# Designing a minibinder for a small secreted Botryosphaeriales protein

The target is a small secreted protein from Botryosphaeriales, possibly just one domain of it.

Target sequence: MRPSALQTLFALSIAGATTAQTTNDTASYLTATAIVTDTATNASALQCWQFTTPLEVPTTPGTAGALNFPFNLSTAAEYTVIPPRFDGGLHNAPQNQFVFFASGLAHVTLPHSSDEAWVVGGGNGLIVAVDTVGSGHYTNYPTDETTIALELPFENGVPPPYEVKSQGACDSRGGSQLVEG

Starting binder: DKSAKYEILVQAFAAFIRRHGLEEDFEKAFEEFKKSMVFFDAEEFAITSDEDVEEFLEDVREELKRQ

Modelled complex:
């Protein structure tokens, strides 16, 4: 019976059950707001992308035990210093790329939609821009802070595999670009 | 005493209010802003209590007076 097996049951069931679900139940996925061209209207639109490759735990010394999302870059990236209260105006993405806002704030609006994105630089500052043709989008920087951006073009212009999670900018209710699957 | 990220959020919300014409309805504006903010994290901005929210909204009200 097993009142004395209660300690054995605690040791086996608690440790085994809680730690056996380590990969898919606890996997994290990267999400990012993406600026895309709707081919039916030739107009820029916002989507929320979830990349389908789960984050991995690297073994590389220095980052072992963290989480990473490896991806391939094209031959050039840019470090851009955007002054306070800057109006970037209407433009297309120059190439298919991640844009990482390391500081400041970017406000993305669209000429043919009321959808918008307010991106605070830092841990949640990563977006995708792939609207290389069509109407383009506006970016304004309406704060007193300098905005630092990294433009990170995808190798061969091909983003990592993704699904469109929803239309419009990513919902911030989870507080993070990382979601659990 | 307030972080740079807090001040950025104050200025961003003020800009949101001006864009949407919500100067007279801060509670509605804040709920809409949280939906439009890409990945809002209340703890990162130190806006976690009702008193923090009230202070934040007052700071935004002052920011809206800037021209």
């Amino acid at each position: 019976m097993r009142p004395s097996a209660l300690q054995t049951l605690f040791a086996l069931s608690i440790a085994g059950a809680t730690t056996a679900q380590t990969t898919n139940d606890t996997a994290s996925y990267l999400t990012a707001t993406a600026i895309v061209t709707d081919t039916a209207t030739n107009a820029s639109a916002l989507q929320c992308w979830q990349f389908t490759t789960p984050l991995e735990v690297p073994t590389t010394p220095g980052t072992a035990g963290a989480l990473n999302f490896p991806f391939n870059l094209s031959t050039a990236a840019e470090y851009t210093v955007i002054p306070p209260r800057f109006d970037g105006g209407l433009h297309n993405a120059p190439q298919n790329q991640f844009v990482f806002f390391a500081s400041g704030l970017a406000h993305v609006t669209l000429p043919h939609s009321s959808d918008e994105a307010w991106v605070v630089g830092g841990g949640n500052g990563l977006i995708v821009a792939v609207d290389t043709v069509g109407s383009g989008h506006y970016t304004n920087y309406p704060t007193d802070e300098t905005t630092i951006a990294l433009e990170l073009p995808f190798e061969n212009g091909v983003p990592p595999p993704y699904e469109v999670k929803s239309q419009g900018a990513c919902d911030s209710r989870g507080g993070s670009q990382l979601v659990e699957g | 005493d307030k972080s740079a990220k807090y001040e950025i959020l104050v200025q961003a919300f003020a800009a949101f209010i001006r864009r949407h014409g919500l100067e007279e309805d801060f509670e509605k504006a804040f709920e809409e802003f949280k939906k439009s903010m890409v990945f809002f994290d209340a703890e990162e901005f130190a806006i976690t209590s009702d008193e923090d929210v009230e202070e934040f909204l007052e700071d935004v009200r002052e920011e809206l007076k800037r021209q």

Every structure and binding outcome here comes from prediction rather than measurement.

## Helix 2, the loop and the flanking helices

Problem: In step 1, what do the substitutions K34R and K35R do in the binder's helix 2?

Solution: Predicted binding is weaker, so the starting design remains the parent sequence, the best so far. The binder shifts, trading K34's backbone hydrogen bond to target S172 for an R34 bond to target S13. Position 35 leaves the like-charged target R173, but the binder's loop loses its hold on target A117, V119 and N124, which probably costs more.

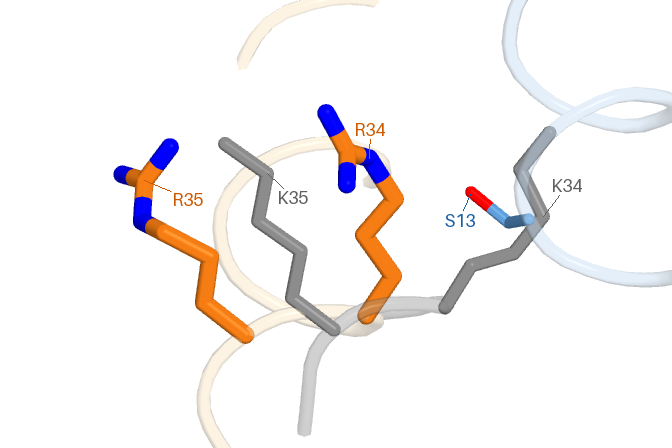
K34R and K35R near target S13, with the old binder laid onto the new pose; old side chains are gray, new ones orange and target residues blue. Dashes in these pictures mark polar contacts in a single prediction; some don't hold up in repeat predictions, and the text doesn't count them.

Problem: How does step 2 fare, with F16Y in helix 1 and F39N in the loop?

Solution: It is predicted to bind better, and both substitutions enter the parent sequence. Y16 rests on target W118 as F16 did. N39 covers less surface than phenylalanine, but keeps the backbone hydrogen bond to target N124 and adds one to the backbone of target S176. A small amide may suit this polar loop, though Y16 could share the credit.

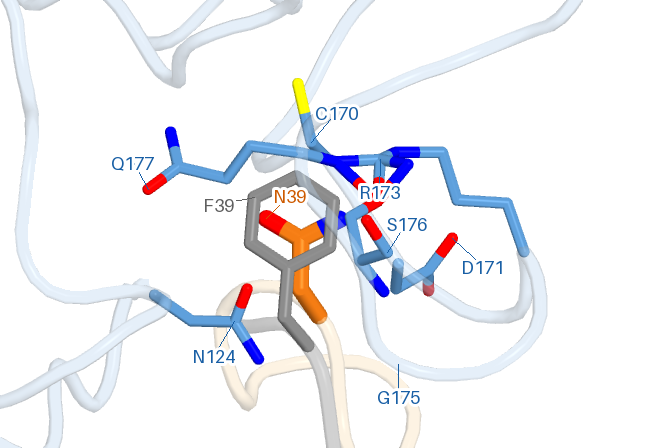
F39N among target N124, C170, G175, S176 and Q177.

Problem: What follows from I8Y in helix 1 and R66K in helix 3, in step 3?

Solution: Computed binding goes down sharply, and both are dropped. No reliable binding mode emerges. In the parent sequence, I8 fits against target G104, L105 and E145, while R66 forms a salt bridge with target D144. Tyrosine may crowd the first site, or lysine may serve the second poorly.

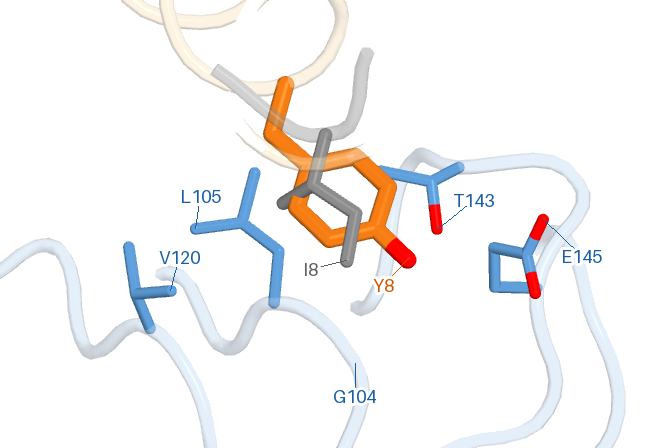
I8Y beside target G104, L105 and E145.

Problem: Step 4 makes S36L and M37F, where helix 2 meets the loop. What happens?

Solution: The pair underperforms in silico and is not kept. L36 preserves serine's contact with target E116 and its backbone bond to target W118. F37 lies against target L105, W118 and V120, whereas M37 only grazed the surface. The contacts do not explain the decline.

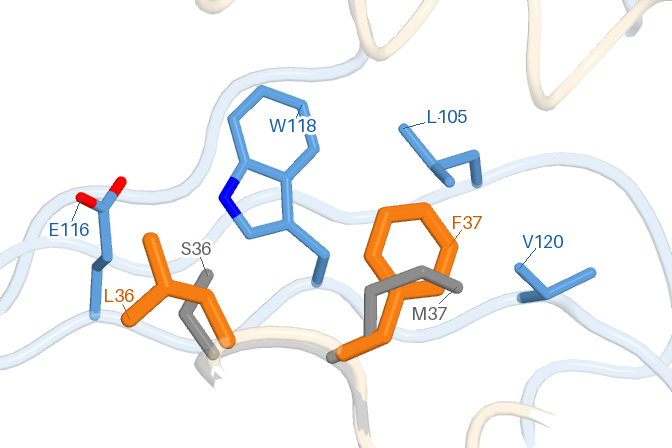
S36L and M37F with target L105, E116, W118 and V120.

Problem: What about step 5, with A4K in helix 1 and M37V in the loop?

Solution: This design is predicted to bind far better and becomes the parent sequence. A4 had no lasting contact, but K4 reaches target E145 and forms a salt bridge. V37 settles against target W118, and its branched side chain may favor an extended backbone beside that strand. Either substitution could drive the gain.

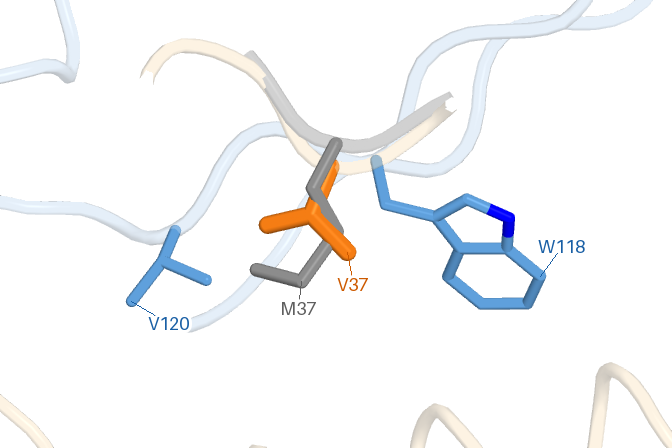
M37V next to target W118 and V120.

## The loop and helix 1

Problem: Step 6 pairs V38L in the loop with R66K. What is the effect?

Solution: It is predicted to destabilize the complex greatly, so the parent sequence stands. V38's backbone hydrogen bond to target W118 disappears, leaving L38 just brushing target V120. K66 loses the salt bridge to target D144. Leucine favors strand geometry less than valine, which may weaken the backbone pairing.

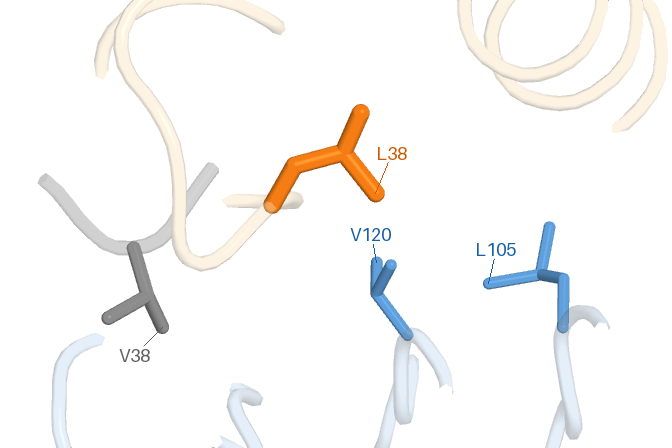
V38L near target L105 and V120, with the old binder laid onto the new pose.

Problem: How do K5F in helix 1 and F40N in the loop perform in step 7?

Solution: Predicted binding is much weaker, and neither is retained. The binder cannot be placed with confidence. K5 donated a hydrogen bond to the backbone of target G121, which a phenylalanine side chain cannot do. F40 only skimmed target S172 and G175, though it might support the loop's shape.

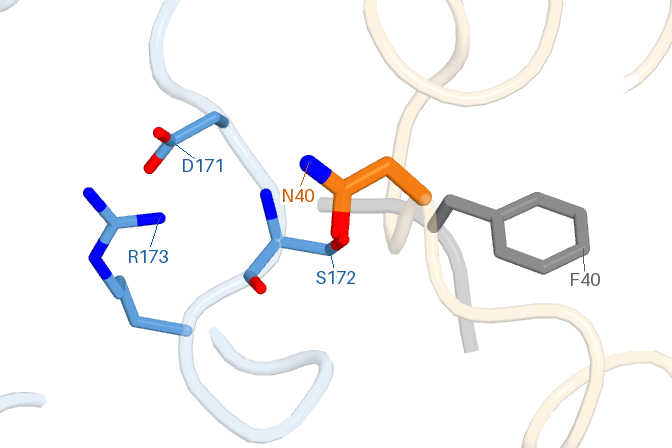
F40N near target D171, S172 and R173, with the variant laid onto the earlier design's pose.

Problem: In step 8, what comes of R19Y in helix 1 and D41P in the loop?

Solution: The variant is predicted to bind far worse and is discarded. Y19 adds target H107 to arginine's contact with target T109, while P41 draws back from target G175. Elsewhere, K4 loses its salt bridge to target E145 and I8 leaves target G104. Proline's rigidity or tyrosine's bulk may reseat the binder.

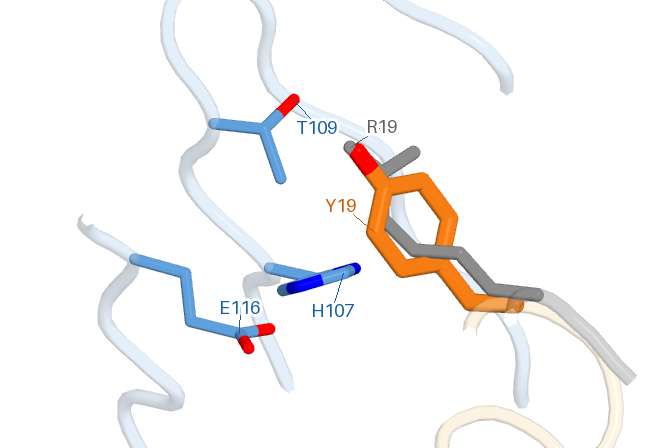
R19Y with target H107, T109 and E116.

## Loop position 39 and nearby sites

Problem: What do the loop substitutions V37M and N39G do in step 9?

Solution: Computed binding falls steeply, leaving the parent sequence unchanged. M37 touches target V120 as well as W118. G39, however, loses asparagine's hydrogen bonds to target N124 and S176 and makes only glancing contact. Glycine probably loosens the loop, though undoing M37V may also matter.

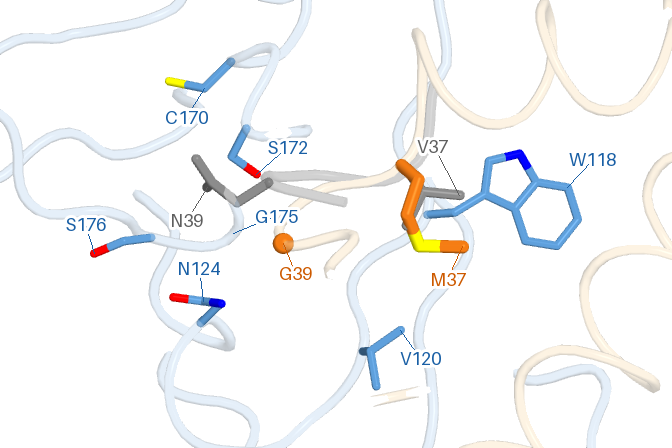
N39G and V37M with target W118, V120, N124 and S176.

Problem: Step 10 combines Q11Y in helix 1 with N39T. How does it compare?

Solution: It underperforms badly in silico and is set aside. The predicted arrangement is too uncertain to read. Q11 hydrogen-bonded to target R85 and the backbone of target D144, a role tyrosine may be too large to fill. Threonine may be too short to replace N39's bond to target S176.

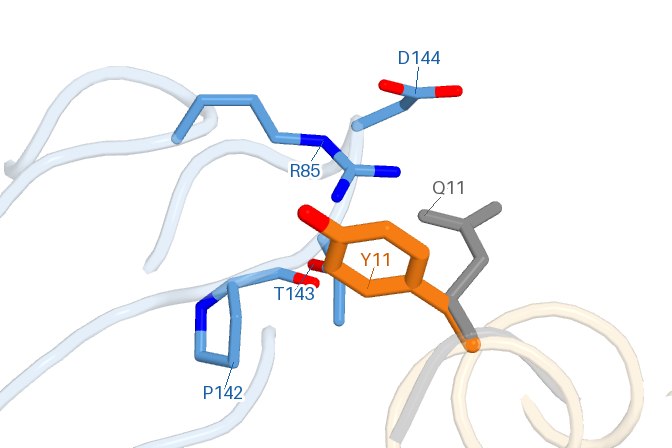
Q11Y near target R85, T143 and D144, with the variant laid onto the earlier design's pose.

Problem: What happens in step 11, with A12E in helix 1 and N39K?

Solution: The pair is predicted to destabilize the complex severely and is dropped. No dependable placement appears. A12 nestled against target L105 and W118, so glutamate would push a charge into a snug hydrophobic patch. Lysine also removes the compact amide at 39, so either could be responsible.

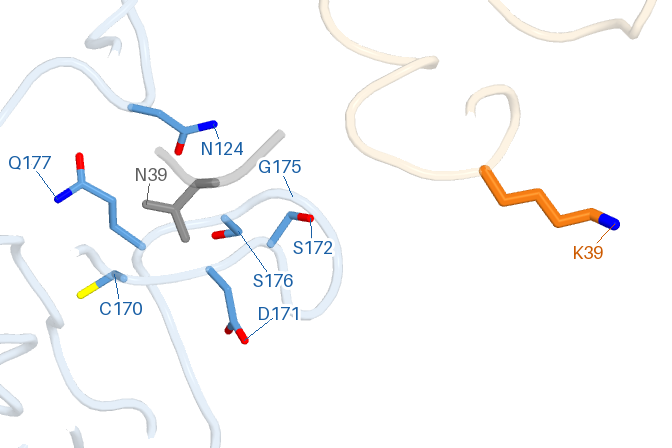
N39K near target N124, C170 and S176, with the variant laid onto the earlier design's pose.

Problem: Step 12 introduces two aromatics, I8W and N39Y. What is the result?

Solution: Predicted binding is far weaker, and the parent sequence stays. W8 keeps isoleucine's partners and adds target T143. Y39 hydrogen-bonds to target T31 instead of N124 and S176. Meanwhile, Q11 loses target T143 and its bonds to target R85 and D144, suggesting that the added bulk displaces it.

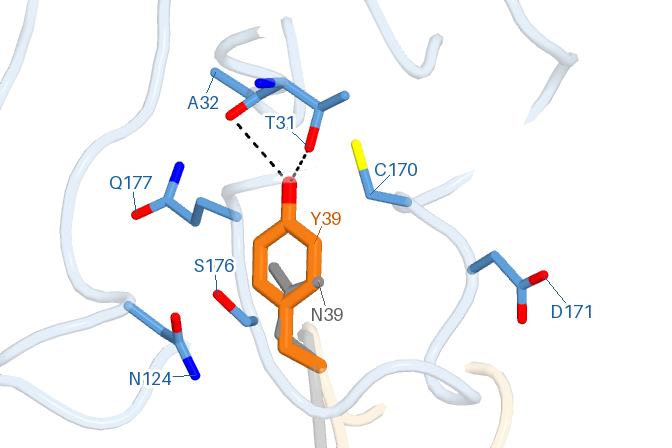
N39Y with target T31, N124, C170 and S176.

## Around the central patch

Problem: How does step 13 turn out, with F45R in the loop and R66P?

Solution: It is predicted to bind much worse, so neither carries forward. R45 gives up phenylalanine's hydrophobic contact with target V120, and P66 cannot form a salt bridge with target D144. The binder's F33 also leaves target W118. Both substitutions remove chemistry that matched the opposing surface.

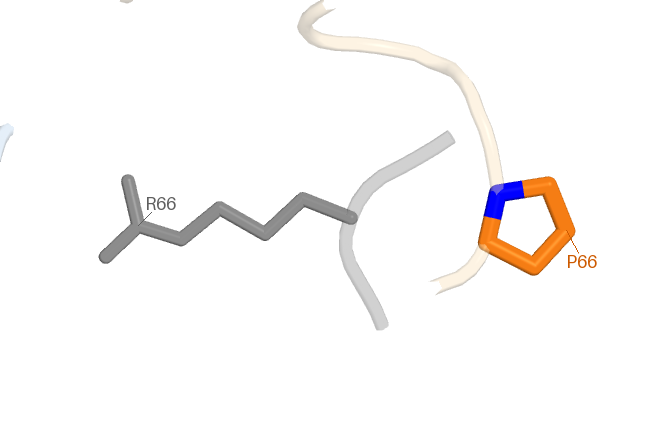
R66P, with the old binder laid onto the new pose and no target residue close enough to draw.

Problem: What do A15L in helix 1 and R66W do in step 14?

Solution: Computed binding drops heavily, and both are rejected. The binder shifts, and neither new residue holds the target. A15 had fitted against target W118 and P142, where leucine may lack room. The R66 salt bridge vanishes, as do Q11's bonds to target R85 and D144.

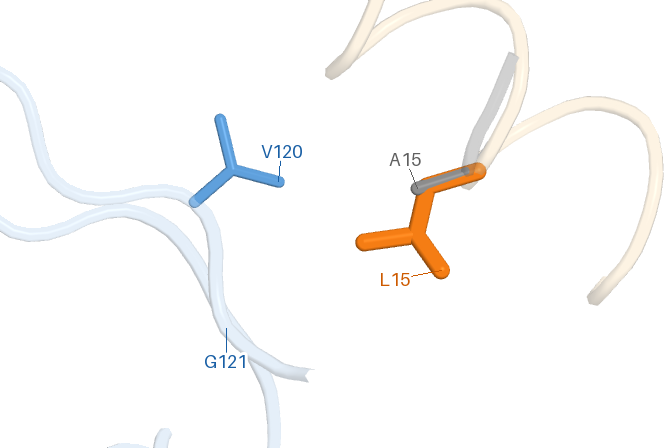
A15L near target V120 and G121, with the old binder laid onto the new pose.

Problem: Step 15 makes S36D in helix 2 and E44S in the loop. How does it fare?

Solution: It strongly underperforms in silico and is not adopted. The complex has no trustworthy geometry. S36 hydrogen-bonded to target W118 and lay against target E116, which would probably repel aspartate. E44 had only a faint contact with target N124, though its replacement may contribute.

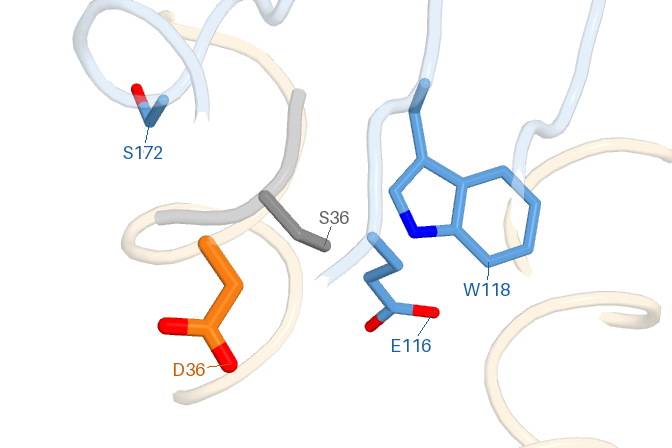
S36D beside target E116, W118 and S172.

Problem: In step 16, what is the effect of I8R and the loop substitution D41S?

Solution: Predicted binding is much weaker, and the parent sequence is retained. R8 gains a salt bridge to target E145 and a bond to the backbone of target G121, but leaves target L105. K4 loses its own bridge to target E145, so that charge pair merely changes hands. S41 retreats from target G175.

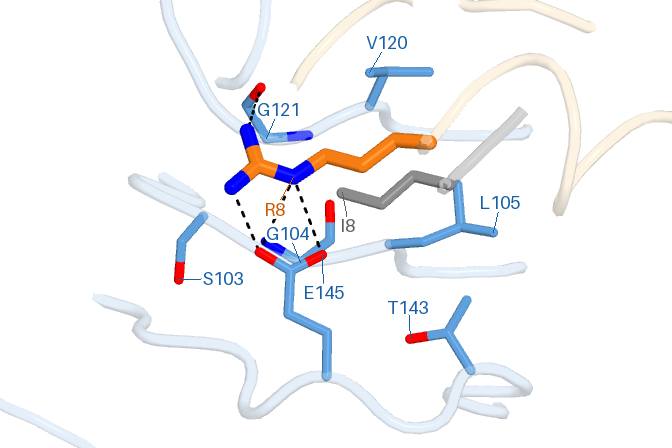
I8R among target G104, L105, G121 and E145.

Problem: What follows from H20G in helix 1 together with R66K, in step 17?

Solution: The pair is predicted to destabilize the complex markedly and is left behind. G20 loses histidine's hydrogen bond to target E116, and glycine may fray the helix; Y16 also leaves target W118. K66 again misses target D144, hinting that charge is insufficient without arginine's reach.

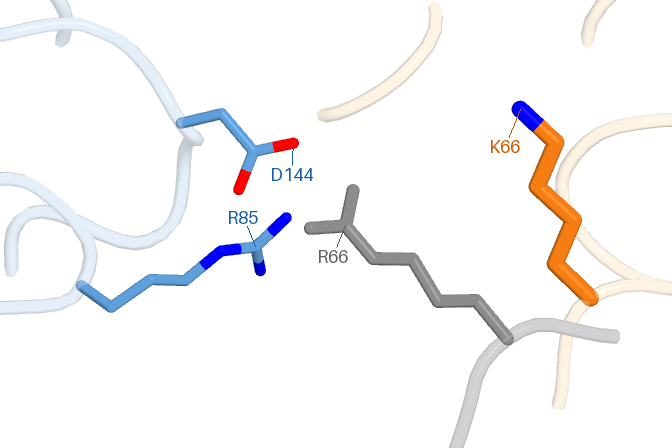
R66K near target R85 and D144.

## Helix 3

Problem: Step 18 makes V53L and V60A in helix 3. What happens?

Solution: The variant outperforms the parent sequence in silico, and both substitutions are kept. Neither position holds a lasting target contact before or after, so contacts do not explain the gain. Leucine and alanine both favor helices more than valine, and may steady the binder's fold.

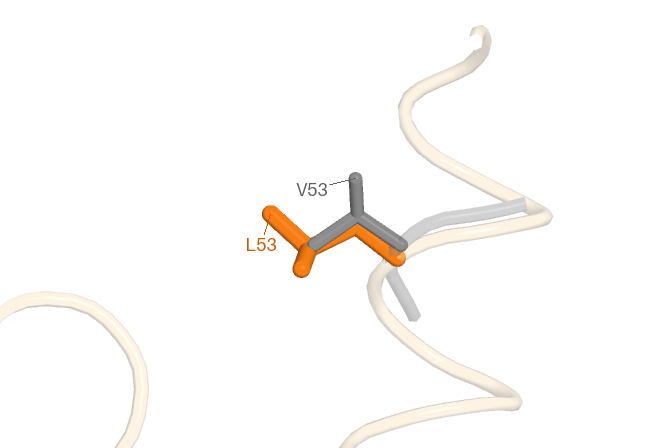
V53L, with no target residue close enough to draw.

## What this target wants from a binder

The best design comes from step 18. It carries A4K, F16Y, M37V, F39N, V53L and V60A, and is predicted to bind far better than the start, with a confidently modelled interface.

Final binder: DKSKKYEILVQAFAAYIRRHGLEEDFEKAFEEFKKSVVNFDAEEFAITSDEDLEEFLEDAREELKRQ

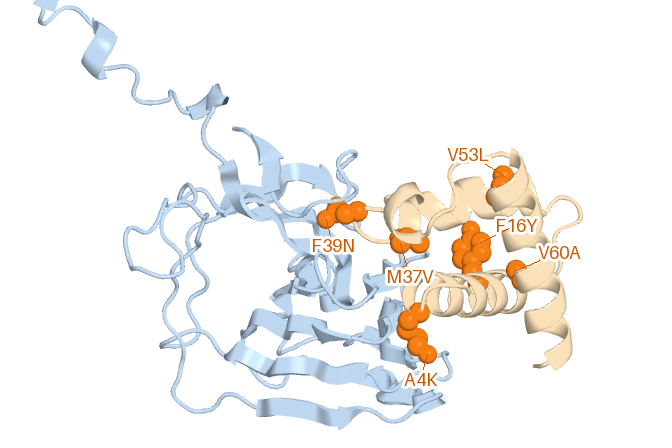
The final complex, with the target pale blue, the binder pale orange and side chains that differ from the start as orange spheres.

The predictions favor a close hydrophobic fit around target W118 and L105: small A12 and A15, medium I8 and V37, and aromatic Y16 and F33. Binder F45 covers target V120, while S36 and V38 pair their backbones with the strand at target W118.

Around this center, they favor matched polar groups. Binder K4 pairs with target E145, R66 with target D144, and E63 with target R85. Binder Q11 bridges target R85 and D144, H20 bonds to target E116, and the compact amide of N39 ties into the target's N124 and C170–S176 loops.

The predictions disfavor extra bulk at binder positions 8, 11 and 15, acids at 12 and 36, and replacing N39 or R66. Because every step changes two residues, these preferences remain inferences. New contacts that come at the expense of established ones tend to accompany weaker predicted binding.